Mutational analysis of a minibinder against a bacterial DUF559 domain-containing protein

The target was a bacterial DUF559 domain-containing protein with the sequence: MSMERFSREEQNRRARELRRNMTPEERLLWSRLRSNQMGVAFRKQQALGFYFADFVCFEKKLVVELDGSQHAGSEYDAVRDAELRARGFTVLRFWNNEVRENLEGVMERIAEALA

The starting minibinder had the sequence: DLSERIEYLAGIYFSLRRLVKQAKEAGDERTAARLKAKRRAVAKLVVRLDKRLAREQRRRNRRDRRRRRRRR

This is the structural model for those sequences.
Amino acid sequence: MSMERFSREEQNRRARELRRNMTPEERLLWSRLRSNQMGVAFRKQQALGFYFADFVCFEKKLVVELDGSQHAGSEYDAVRDAELRARGFTVLRFWNNEVRENLEGVMERIAEALA
Amino acid sequence: DLSERIEYLAGIYFSLRRLVKQAKEAGDERTAARLKAKRRAVAKLVVRLDKRLAREQRRRNRRDRRRRRRRR
């Protein structure tokens, strides 16, 4: 891990803040992921290297991200995703309106990635 | 190792993002512009290495499937 990014304490503090301030779409998706409802454990707002992932399943190495990130830019996302893939993760992205309007479709895609 | 190179360069990218922010906050537009150019160059390299990693994973997966079929 690079020492020049967030310290462990700073990462923990920011993760706590993010967990408290989830968007409605994040809360909706979390209501379906929490408590091992899909047979595996997910973590919300998890620090991974230099960034915080919306939801992570470590057992299956799956990251699920919702569109609407204020740090989003094509360059930032490309580097973030590359690092996650280098660490062995699969990255799924959904638009916020997909979560609101087609939650079952979103859940099907997640289930397929977990298989 | 390709994965380690990607992780290292991603760290450099995010350090450069921080330095660009600091230079902008200080009003130092020349430094901000130079750092932005370096940041972009690092991002392009990360993307190239990520594509190579994907190709290597596809080759490995094909070899693993063939080995399993031969043994079974």

All structures and effects on binding reported here were computational predictions, not measurements.

The first round tested A43R in the binder's second helix, where alanine rested against target E75. With A43R, the binder was expected to bind far less tightly, and the starting design remained the current lead. No reliable placement on the target emerged, possibly because arginine was too long for the space, despite its complementary charge.

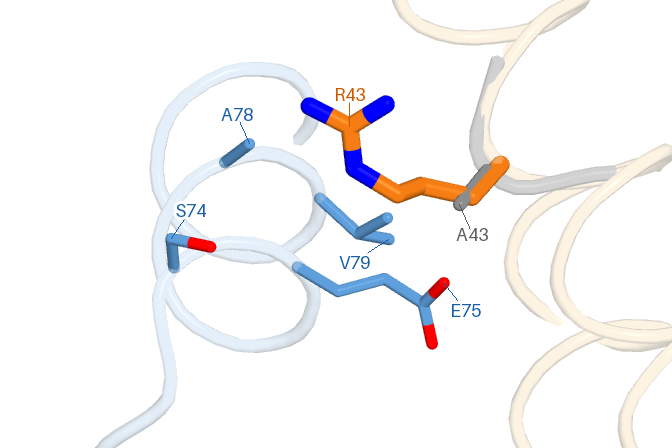
A43R overlaid on the earlier pose, with the old side chain in gray, the new one in orange and target S74, E75, A78 and V79 in blue. In every panel, a dashed line is a polar contact in that particular model; a bond that most other predictions lack is treated as absent in the text.

Round 2 combined Y13R+R40K+L53W. Binder Y13, in the first helix, lay against target E75, Y76 and V79 and hydrogen-bonded to E75 and the Y76 backbone. In the second helix, R40 grazed target E75 and L53 contacted target A86. With these mutations applied, predicted binding was sharply reduced. The binding mode was uncertain, and losing the well-connected tyrosine was a plausible but unisolated cause.

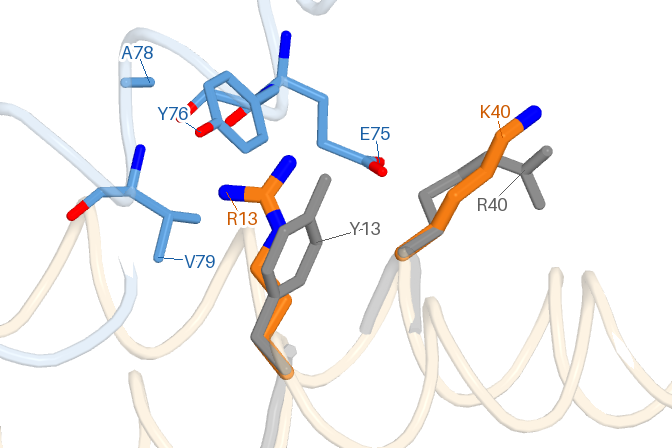
Y13R and R40K overlaid on the earlier pose, near target E75, Y76 and V79.

Round 3 introduced E7I+G11A+I12M into the first helix. Binder E7 formed a salt bridge with target R87, G11 brushed target F50, and I12 had no consistent partner. Predicted binding improved, and this variant became the current lead. I7 lay against target A86 and R87, while A11 and M12 added no contacts. Nonpolar packing may have outweighed the lost salt bridge, and alanine may have steadied the helix, but the contributions were not separated.

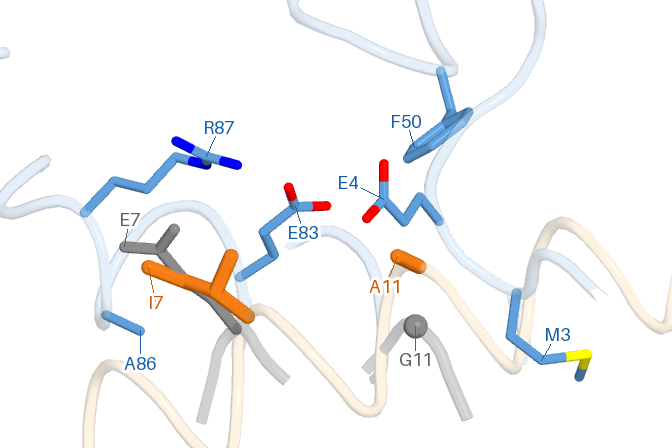
E7I and G11A with target F50, E83, A86 and R87.

Round 4 tested V46A, shortening a second-helix side chain that touched target V79. This yielded a binder predicted to be about equivalent to the current lead, and it was not kept. A46 only skimmed target A82, and binder L53 lost target A86. New contacts of binder F14 and V47 with target Y51 and A78, respectively, may have compensated.

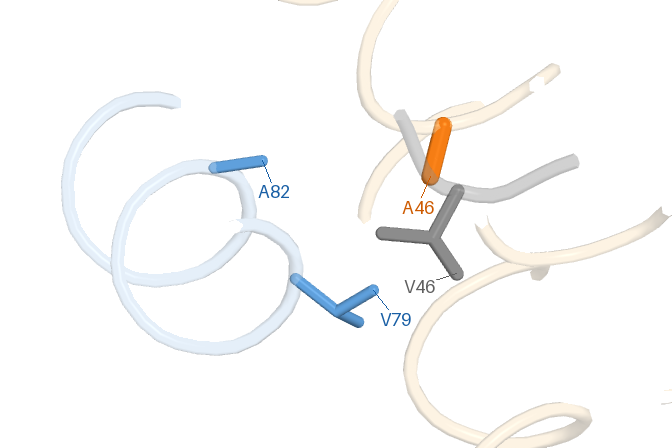
V46A with target V79 and A82.

In round 5, D50L replaced a second-helix aspartate that sat against target A82 and formed a salt bridge with target R85. With D50L, the binder was expected to bind much less tightly. It adopted a different pose, with L50 against target F50 and Y51, suggesting that the aspartate had helped set its orientation.

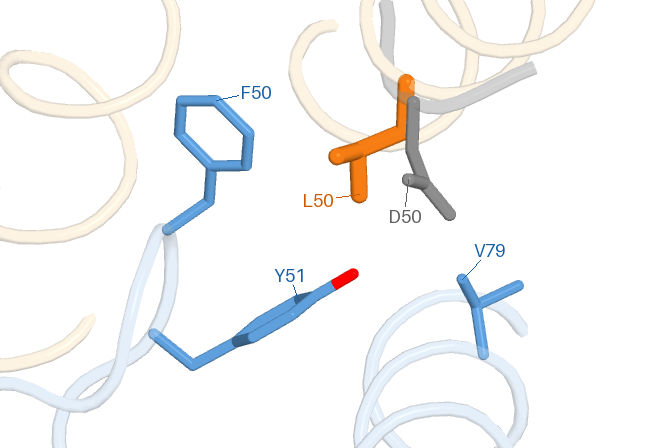
D50L with target F50, Y51 and V79, the old binder overlaid on the new pose.

Round 6 combined Y13W+R17Q+D50E. Binder Y13 contacted target E75, Y76 and V79, R17 leaned on target Y76 one turn further along, and D50 paired with target R85. With the three applied, modelled binding was greatly reduced. No dependable pose was found, so the cause remained open, although retaining an aromatic ring and an acid was evidently not enough.

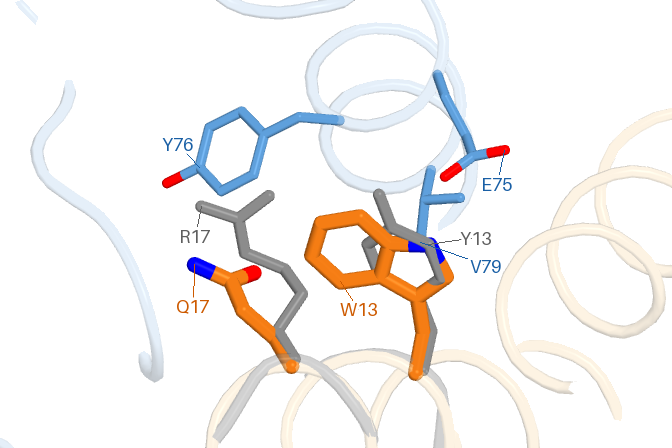
Y13W and R17Q overlaid on the earlier pose, near target E75, Y76 and V79.

Round 7 examined F14N in the first helix, where phenylalanine nestled against target F50, Y76 and V79. Predicted binding stayed about where it was, and the current lead was retained. N14 hydrogen-bonded to target Y51, which perhaps offset the lost ring contacts.

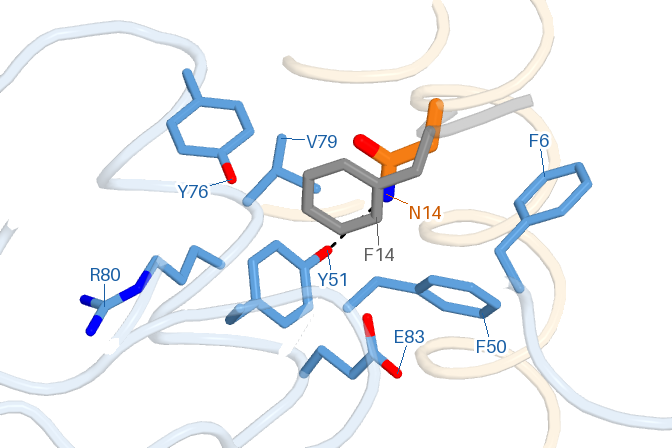
F14N with target F50, Y51, Y76 and V79.

Round 8 replaced the same phenylalanine through F14R. This yielded a binder predicted to be tighter, which became the current lead, with E7I+G11A+I12M carried along. Binder R14 lay against target F50 and Y51, hydrogen-bonded to Y51 and formed a salt bridge with target E83. Arginine probably suited this mixed surface because its long chain could meet the rings while its charged tip reached the acid.

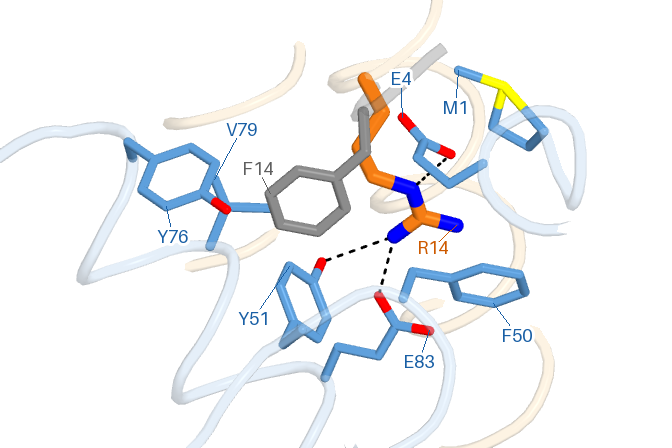
F14R with target F50, Y51 and E83.

Round 9 tested A54Q+R69K+R71N at second-helix positions without persistent target contacts. With these mutations, the binder was expected to bind about as tightly as the current lead, and none was kept. Q54 reached target R85 without evident benefit, while K69 and N71 remained unengaged.

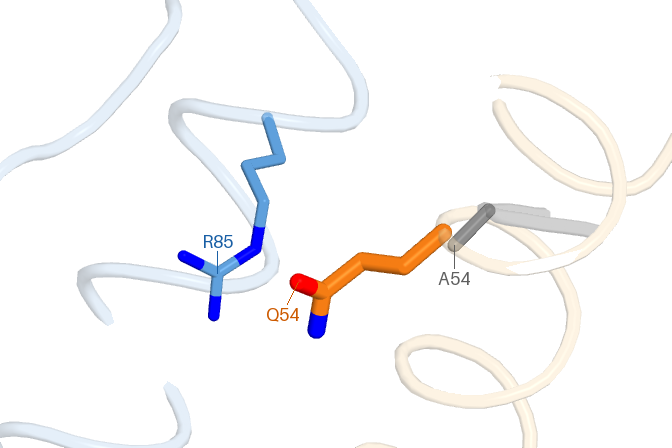
A54Q with target R85.

In round 10, L53F enlarged the binder residue resting on target A86. With L53F applied, predicted binding was maintained, and leucine was retained. F53 touched both R85 and A86 of the target, suggesting room for a ring but little reward for one.

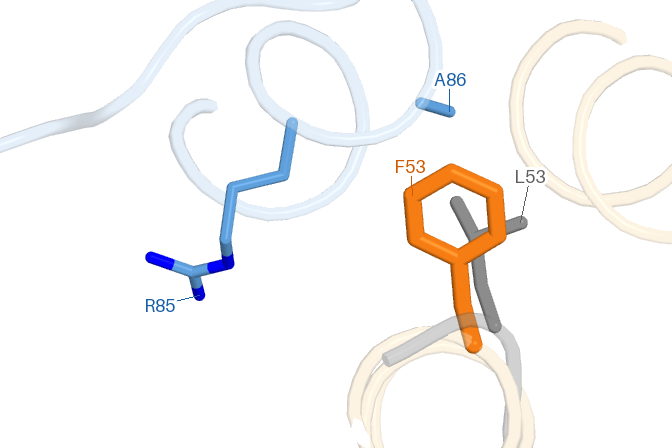
L53F with target R85 and A86.

Round 11 combined R39K+L53F+R70A in the second helix. Binder R39 formed a salt bridge with target E75, L53 met target A86, and R70 had no stable partner. Computed binding stayed level, leaving the current lead in place. K39 preserved the salt bridge, so either positive side chain appeared adequate, and F53 again reached target R85 and A86.

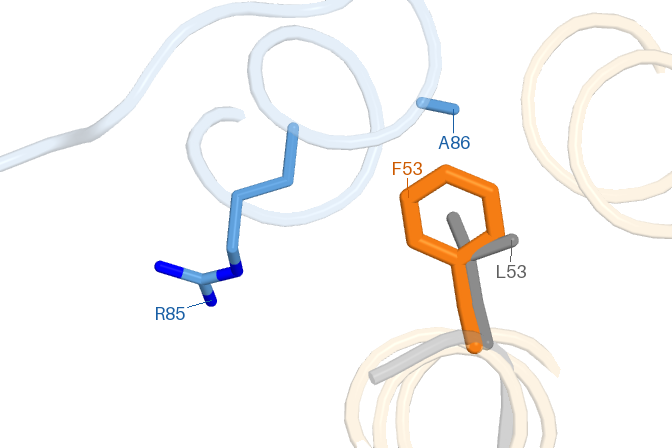
L53F beside target R85 and A86.

Round 12 introduced R14N+L35Y+L53Y. Binder R14 engaged target F50, Y51 and E83, L35 in the second helix made no lasting contact, and L53 touched target A86. The combination yielded a binder predicted to be looser. N14 kept only the hydrogen bond to target Y51, Y35 found no partner, and Y53 still met target A86. Losing the arginine's packing and salt bridge was the likeliest cause, consistent with rounds 7 and 8, although the tyrosines could have contributed.

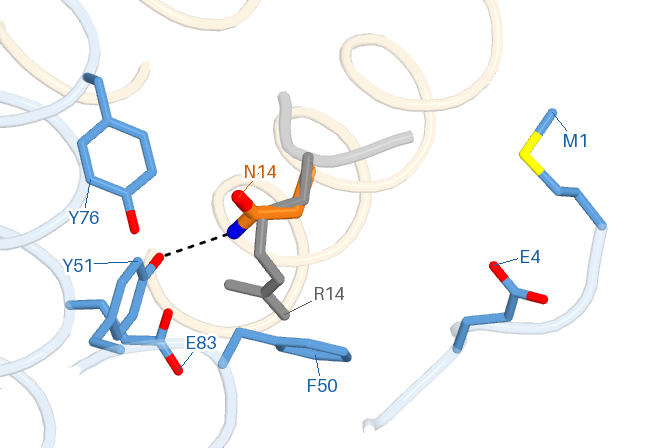
R14N with target F50, Y51 and E83.

Round 13 tested R34I+A54Q+R71N, all at second-helix residues lacking regular target contact. The variant was expected to bind just about as tightly as the current lead and was not adopted. Binder Q54 and L53 both reached target R85, while I34 and N71 stayed free. Extra packing against R85 again seemed to add little.

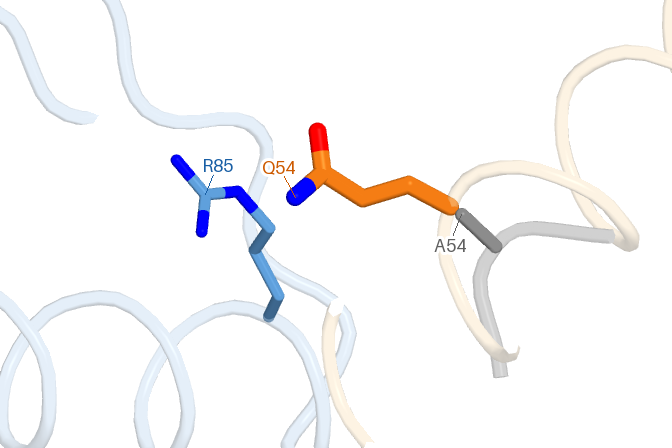
A54Q beside target R85.

Round 14 examined R71N alone, near the binder's C-terminus, where arginine had no steady partner. With R71N applied, modelled binding was maintained, and the current lead stood. Asparagine did not engage the target either, which probably explained the result.

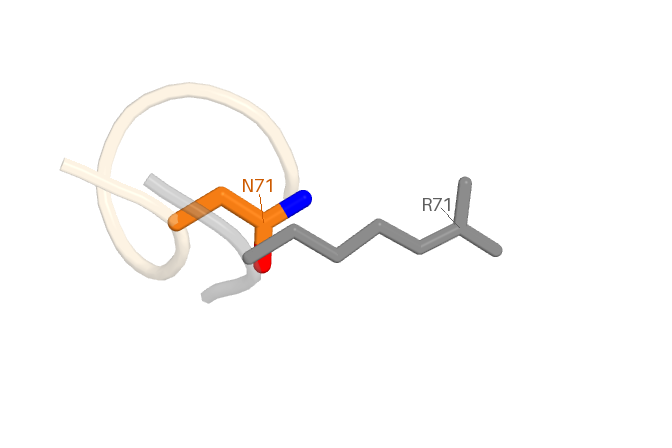
R71N, with no target residue close enough to be drawn.

Round 15 combined S3V+R18Q+A43P. In the binder's first helix, S3 touched target A86 and hydrogen-bonded to its backbone, and R18 grazed target M3. Binder A43 rested on target E75. Predicted binding was essentially unchanged, and the mutations were not kept. V3 retained the contact without the hydrogen bond, Q18 had no partner, and P43 met target E75 and V79. Binder I7 also lost target A86, and Y13 lost its packing and hydrogen bond with target E75. The contacts did not explain why these losses, or a proline within a helix, were tolerated.

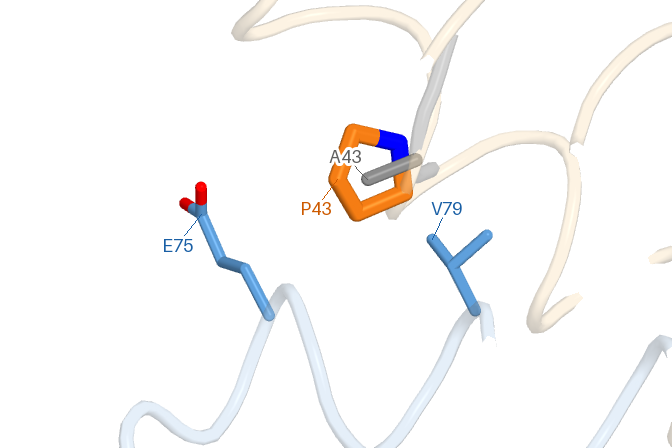
A43P with target E75 and V79.

Round 16 tested Y13R alone, replacing the ring that lay across target E75, Y76 and V79 and hydrogen-bonded to the first two. This yielded a binder predicted to be far looser, with no well-defined pose. Arginine presumably could not reproduce the tyrosine's fit, and this mutation may have sufficed to cause the decline in round 2.

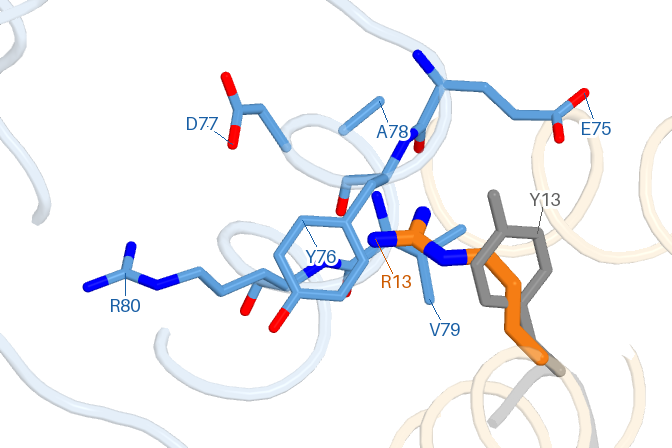
Y13R overlaid on the earlier pose, near target E75, Y76 and V79.

In round 17, R70A removed a charge near the binder's C-terminus that made no sustained target contact. With R70A, the binder was expected to bind about as tightly as before, and the current lead was unchanged. A70 likewise found no partner, consistent with a position outside the interface.

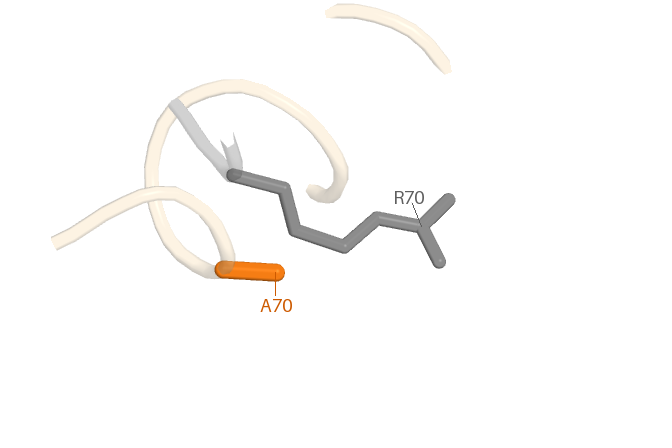
R70A, with no target residue near enough to be shown.

The best design was that of round 8, carrying E7I+G11A+I12M+F14R. It had a confidently modelled interface and was predicted to bind far better than the starting design.

Its sequence was: DLSERIIYLAAMYRSLRRLVKQAKEAGDERTAARLKAKRRAVAKLVVRLDKRLAREQRRRNRRDRRRRRRRR

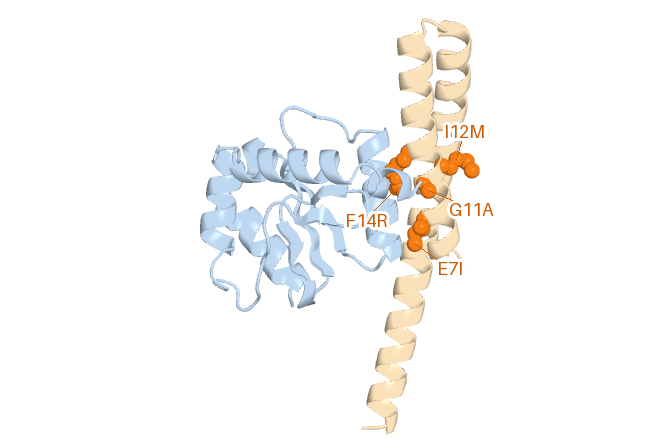
The final complex, with the target in pale blue, the binder in pale orange and side chains that differ from the start as orange spheres.

Overall, the predictions favored a binder that covered the target helix from E75 to R87 and reached the adjacent F50 and Y51. On the binder's first helix, they favored tyrosine at position 13 against target E75, Y76 and V79, and arginine at 14 linking target F50 and Y51 with E83. Isoleucine at 7, against target A86 and R87, was favored as part of a set with binder A11 and M12. On the second helix, they favored a compact residue at 43 and aspartate at 50 opposite target R85, while arginine or lysine at 39 could pair with target E75.

Binder position 46 tolerated alanine and position 53 tolerated phenylalanine, but extra packing on target R85 and changes near the binder's C-terminus brought no predicted gain. The predictions argued most strongly against arginine at binder position 13 or 43, leucine at 50 and the combination Y13W+R17Q+D50E.